Side-chain recognition between a minibinder and a type-4 uracil-DNA glycosylase

The target was a bacterial type-4 uracil-DNA glycosylase, or possibly one domain of it, with the sequence: MQIRNRPVAPVAAAPAAPNLFVTAPAAAQAAPAPVSKRLALESLAAEVAVCTACKLHPTRTQTVFGSGNPDARVLFIGEAPGRNEDEQGLPFVGRAGQLLTDILRAIRFERDEVYICNILKCRPPENRDPEPDEAGACEPFLRRQLAIIQPHLICCLGRHAAMTLLDTRASLRSLRESVHFYQGIPVLATFHPAALLRNPHWKRDTWEDVRKLRALHDALLADAS

The starting design was a minibinder of 80 residues: EEREERFKALRKLFKKLYKEFREFFRKREDKDDPDGPSPSELKEYRKLMMAFQELFKAFFQLLKKFKKKEKKKKKKKKKK

The two are predicted to dock like this:
């Protein structure tokens, strides 16, 4: 176990999204939801931008915090920034990112209505897989993003995202066969778009997974009227 | 059509079950409980989670059934 037993000092002195296990503040402290979420995400992004908690910070061009709607109902979690993401500071803007955009549009989501982020906020050298100590050091930021946004549905893109979020060693095949839960939020898993570029045969399976995602979204959130 | 009515019924069940699931967590937010959920609360959570998973499996099986019918219809049209 290479990660520290204690988290990095919490920089969430700013108001965070409500914790499920903490009594809600007095009604007078209820912040306006859209503005409060955007400001909380901007504050967290500033903390991430200067983070030195793991060994990836010296080689990044910049951090890749995430992008999209602070009030998103669906949140997508990938693995890590690649070269294009590192250079631009935005998630999923390279070839795999374009494929993700096409997939979202095929199930009638626009990128600006969802939220997209990664387990890691810093690019691993040569786009290697995340190491456990890197994921462990960076995971608190993901948990804070989820606490602020409070999405209704999560889609994990690839095994690394699902393993980290769900704290599991299960195979991606196993994870894809069922709905899972993070703090009461339904989670679906599918292939990472980068894997689809290498293995086009998995596009059919991914299409089934994202149709399930859309169908579940509609079943949970569509207004009956 | 019968398929659309079945999807509509499943959506209604999902929405109801999801509301119960979220209500469970909302009640937890209102509690001053530093030790976390009780054993009975965890049992209720697992019961709701399992019901959700079973409903999802049924919904997915229905989606696969429609997909197979769509493929057969397209093959017949191309043959003609």

The site combined a target helix running through E208, K212, A215, L216, A219, L220 and D223 with neighbouring strands and loops that carried H152, V179, F181, G184 and P186. The target's L20 and F21 lay at one edge. Two binder helices faced this surface, the first presenting R11, F14, K15, Y18, F21 and F25, and the second M49, F52, Q53, F56, F59 and F60. All structures and binding changes described here were computed, not observed. Each variant was built on the current lead, initially the starting design, and compared with it.

Introducing F52H into the binder lowered its predicted affinity for the target. F52, on the second helix, had rested among the target's V179, F181, P186, L216 and L220, where the strands meet the helix. With histidine there, the complex could not be modelled reliably. Histidine keeps a flat ring, but its nitrogens need hydrogen-bond partners, which these nonpolar side chains probably could not supply.

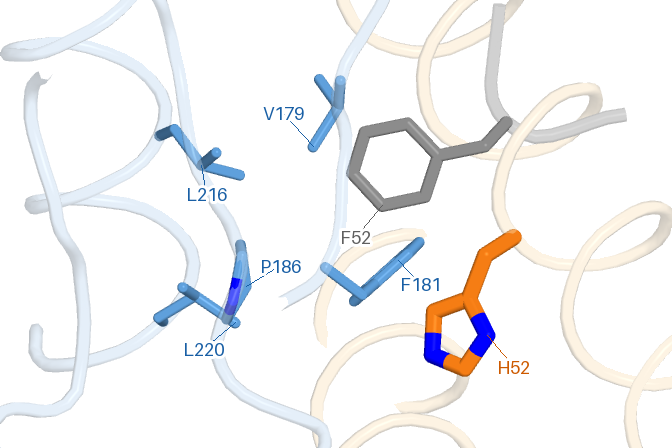
F52H beside target V179, F181, P186, L216 and L220, with the old side chain gray, the new one orange and target residues blue. Each close-up shows one of several predicted models, with close polar atoms joined by dashes; the discussion ignores those that don't recur across predictions.

The binder with F25L + K31R was predicted to underperform the current lead. On the first helix, F25 had covered the target's L20, Q183 and G184, while K31 had made no lasting contact. No dependable binding arrangement emerged for the variant. The loss of the ring was the likelier cause, although this pair alone could not separate the mutations.

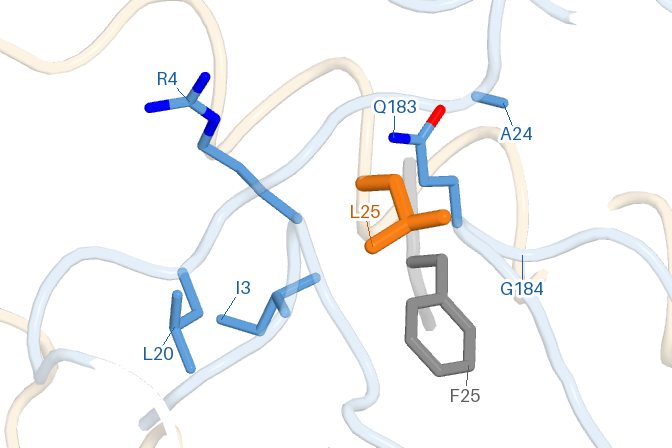
F25L with target residues including L20, Q183 and G184.

Modelled binding after F56E was reduced. The binder's F56 had lain against the target's V179, K212 and L216, and the glutamate variant found no well-defined position. A salt bridge to K212 might have seemed possible, but the ring had probably been using the hydrocarbon portion of that lysine. A carboxylate would be costly to bury beside valine and leucine.

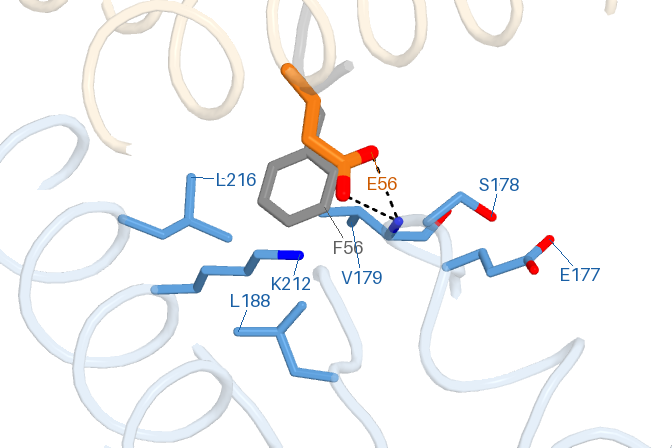
F56E with target residues including V179, K212 and L216.

With F25L alone, predicted binding went down. The binder again lacked a reliable placement, so this mutation was sufficient without K31R. Leucine is hydrophobic but offers less flat surface than phenylalanine, and the starting design may have depended on the ring's contact with the target's L20, Q183 and G184.

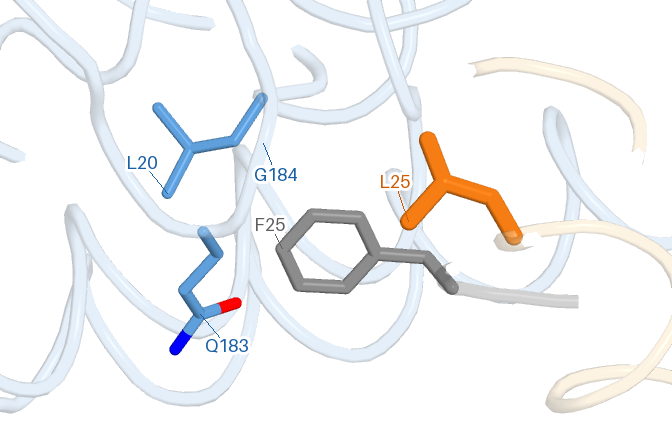
F25L next to target L20, Q183 and G184.

Introducing K31L + Q53V lowered the computed affinity. The binder's K31 had been away from the interface, whereas Q53, on the second helix, had hydrogen-bonded to the backbone of the target's V179. The variant's complex was too uncertain to interpret. Valine's side chain cannot make that bond and is less suited to a helix, which offered a plausible explanation, though a contribution from K31L could not be excluded.

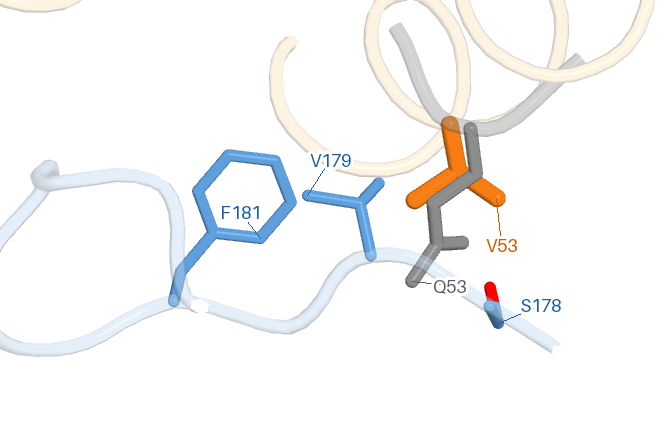
Q53V near target S178, V179 and F181.

The binder with R28M + F52K fell short of the current lead in predicted binding, and no trustworthy complex was obtained. R28, on the first helix, had only grazed the target's F21. The other mutation exchanged the ring between the target's V179, F181 and L216 for a charged chain. Taken with F52H, this suggested that the patch disfavoured polar groups, although F52K was not tested alone.

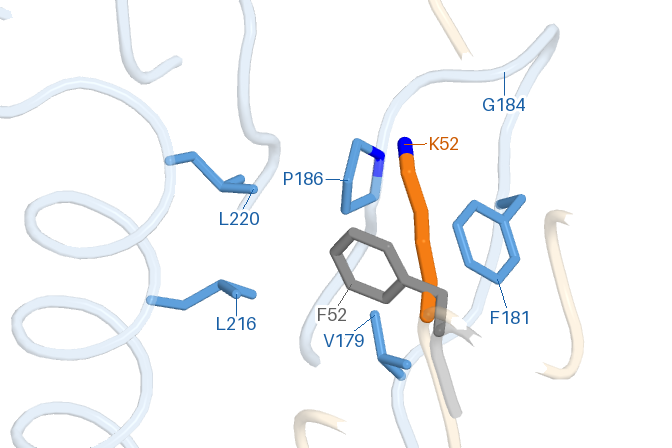
F52K, laid onto the earlier design's pose, among target residues including V179, F181, L216 and L220.

After R22Q + F56K, modelled binding was weaker, and the binder's placement was unresolved. Its R22 had only brushed the target's G184 and I185, so position 56 was the stronger suspect. Lysine there would bring a charge up to the target's V179 and L216 and a like charge near K212. Variants carrying either sign of charge at 56 had now lost ground, consistent with a need for nonpolar surface.

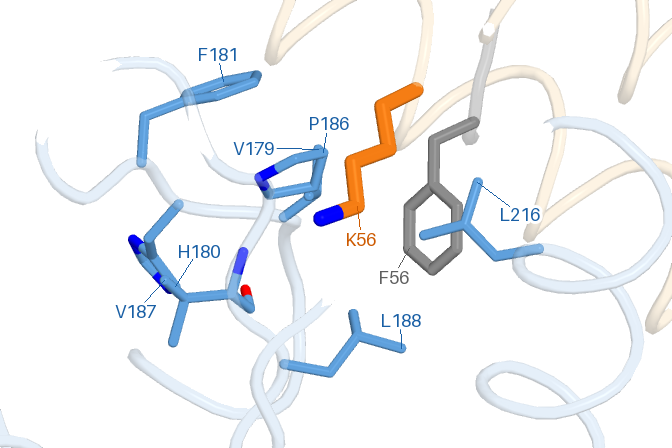
F56K, laid onto the earlier design's pose, with target residues including V179, F181 and L216.

With Q53N, predicted binding went up by a large margin. Asparagine kept the hydrogen bond to the backbone of the target's V179 and also fitted closely against S178 and V179. The binder shifted on the site, giving up the bond from its K15 to the backbone of the target's A222 and the contact of its F52 with P186. An amide shorter by one methylene may have allowed a snugger fit while still satisfying the backbone, a possibility unavailable to valine. This variant became the current lead.

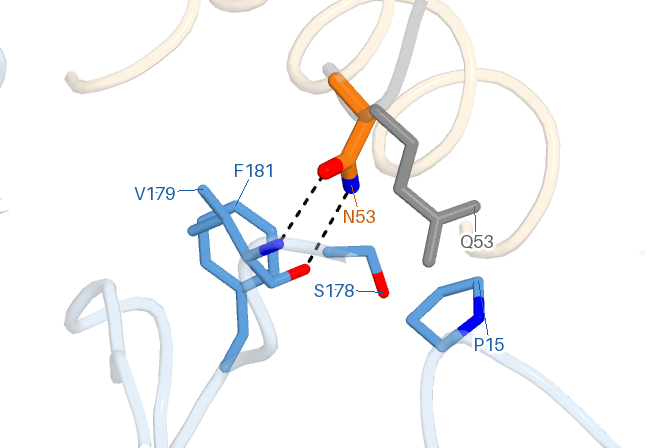
Q53N beside target S178, V179 and F181.

Introducing F14L + F60W raised the predicted affinity. On the second helix, W60 retained the phenylalanine's contacts with the target's E208, R211, K212 and A215 and added a hydrogen bond to E208. Tryptophan suits such a surface because its broad ring can lie along the stems of charged side chains while its NH donates to a carboxylate. On the first helix, L14 only skimmed the target's A219 and L220, where F14 had pressed against both and L216. The binder's K15 gained contact with L220, and its F56 lost contact with A215. The new bond was an appealing explanation, but neither mutation was isolated, and both were carried forward.

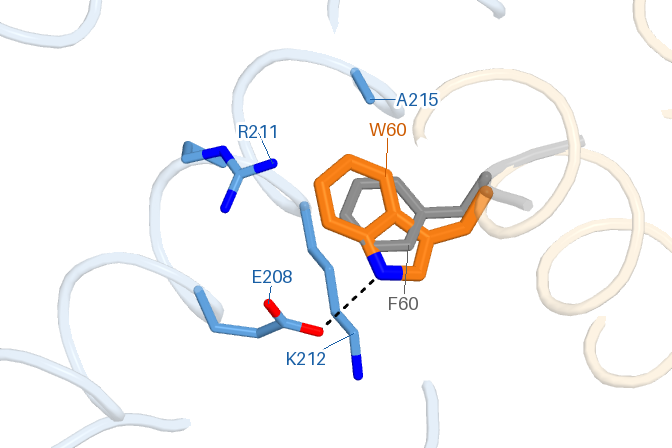
F60W against target E208, R211, K212 and A215.

The binder with E1M + F21L was predicted to outbind the current lead. Position 1, in the terminal loop, stayed clear of the target with either residue. On the first helix, L21 kept the ring's contact with the target's F181 but no longer reached G184. Elsewhere, the binder's R11 gained a salt bridge to the target's D223. The smaller side chain may have let the helix settle differently, but the contacts did not show which mutation was responsible. The pair joined the current lead.

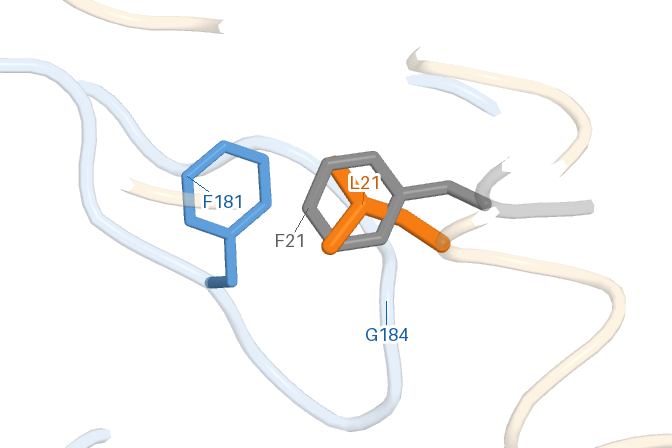
F21L near target F181 and G184.

Modelled binding after F52L + F59S was sharply reduced. Whereas the binder's F52 had spanned the target's V179, F181, L216 and L220, leucine reached only F181, and S59 gave up the contact that F59 had made with A219. The binder moved, and although its F56 regained A215, its R11 lost both the backbone bond to A219 and the salt bridge to D223. Together with the earlier variants at 52, this suggested a need for a large nonpolar ring, though F59S may have shared the blame. The current lead was retained.

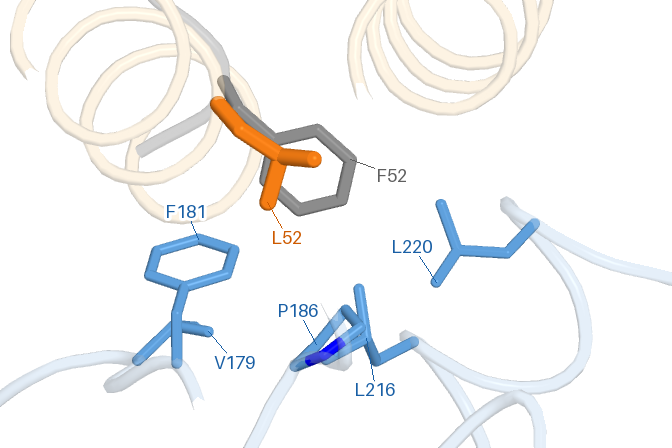
F52L among target V179, F181, P186, L216 and L220.

With K15R + K79P, predicted binding stayed about where it was. On the first helix, R15 kept the lysine's contact with the target's L220 and added hydrogen bonds to the backbone of A219, L220 and A222. Arginine is well suited to the exposed carbonyls at the end of a helix. However, the binder's R11 lost its bonds to the D218 and A219 backbone and its salt bridge to D223, so gains and losses may have cancelled. Position 79 remained off the interface, and neither mutation was kept.

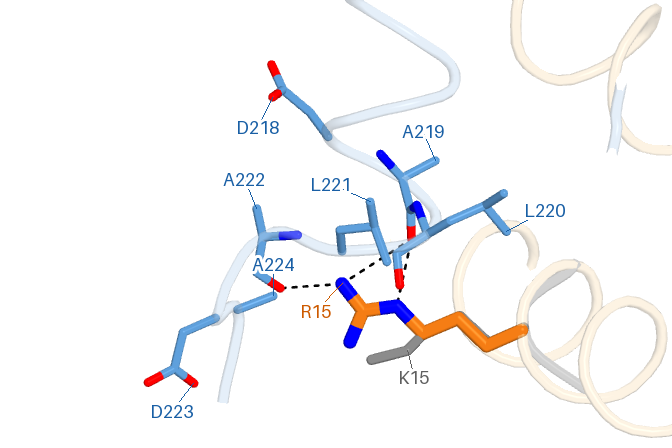
K15R with target residues including A219, L220, A222 and D223.

Introducing F25I + E29H left the computed affinity essentially unchanged, and the current lead stood. The binder's I25 still met the target's L20 and Q183 but not G184, and H29 lost the glutamate's faint contact with A28. The binder's R28 came to rest on the target's F21. This tolerance contrasted with F25L in the starting design. The intervening mutations may have made the edge of the site less important, although the accompanying change also differed.

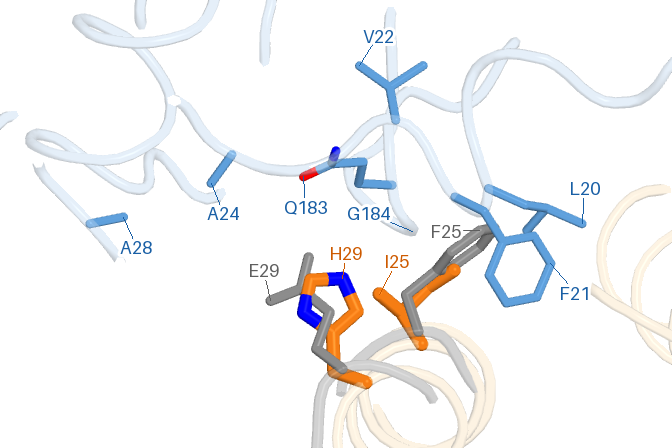
F25I + E29H with target residues including L20, F21, A28, Q183 and G184.

The binder with K15R + S40A roughly matched the current lead in predicted binding and was not adopted. Position 40, on the second helix, did not engage the target before or after. The binder sat somewhat differently, yet the same exchange appeared: R15 bonded to the backbone of the target's A219, L220 and A222, while R11 lost its backbone bonds and its salt bridge to D223. The two arginines seemed to compete for the same end of the target helix.

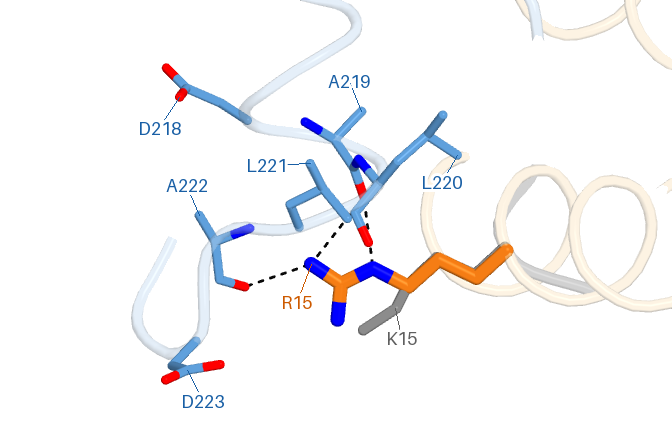
K15R beside the target stretch from D218 to D223.

Modelled binding after K15R + M49K was little changed, so the current lead remained. The binder's R15 now bonded to the backbone of the target's D218, A219 and L220, and R11 again lost its backbone bonds, though not its salt bridge. On the second helix, K49 lay against the target's F181 as methionine had. Its hydrocarbon stem presumably preserved the contact while the charge stayed in solvent, an option apparently lacking at 52 and 56.

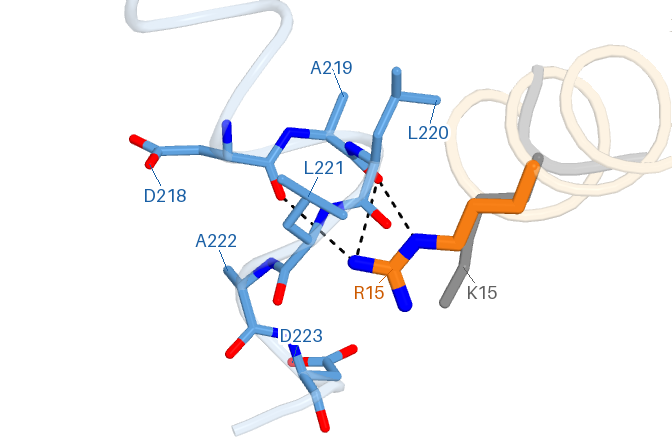
K15R near target D218, A219, L220, A222 and D223.

With F25A + R26K, predicted binding held roughly steady, and the pair was not taken up. The binder's A25 touched only the target's Q183, losing L20 and G184, while position 26 stayed out of contact. Since even alanine was tolerated, side-chain size could not generally explain the earlier F25L result. The importance of this position probably depended on how well the rest of the interface held.

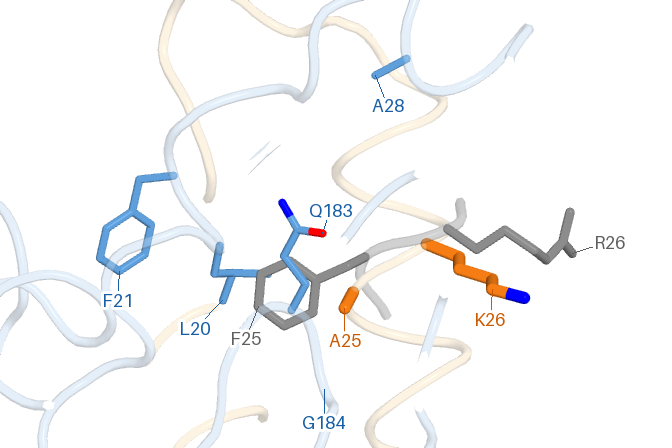
F25A + R26K with target L20, F21, A28, Q183 and G184.

The best design overall carried E1M + F14L + F21L + Q53N + F60W. It gave a confidently modelled complex and was predicted to bind far better than the starting design. Its sequence was: MEREERFKALRKLLKKLYKELREFFRKREDKDDPDGPSPSELKEYRKLMMAFNELFKAFWQLLKKFKKKEKKKKKKKKKK

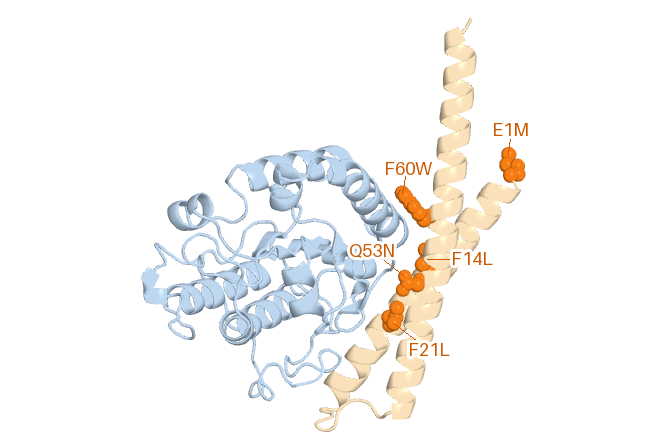
The whole final complex, with the target pale blue, the binder pale orange and side chains that differ from the start as orange spheres.

For this target, the predictions favoured a nonpolar centre bordered by well-placed polar groups. Phenylalanines at binder positions 52 and 56 covered the target's V179, F181, K212, L216 and L220, with F59 alongside on A219. A short amide at 53, bonded to the V179 backbone, gave the clearest gain from a single mutation. Tryptophan at 60, bonded to E208, and leucines at 14 and 21 belonged to favoured pairs, though their separate contributions remained unknown. The modelled interface also drew on the binder's R11 at the target's D223 and nearby backbone, Y18 at H152, Y45 at the G184 backbone and K64 at E208, none of which was varied.

The predictions argued against polar or charged side chains at 52 and 56, against shrinking 52 and 59 together, and, less certainly, against removing the hydrogen-bonding group at 53. Position 49 accepted lysine, and position 25 accepted smaller residues in the improved design, though leucine there was disfavoured in the starting one. Arginine at 15 brought no net predicted gain, apparently because its new hydrogen bonds came at the expense of those already made by R11.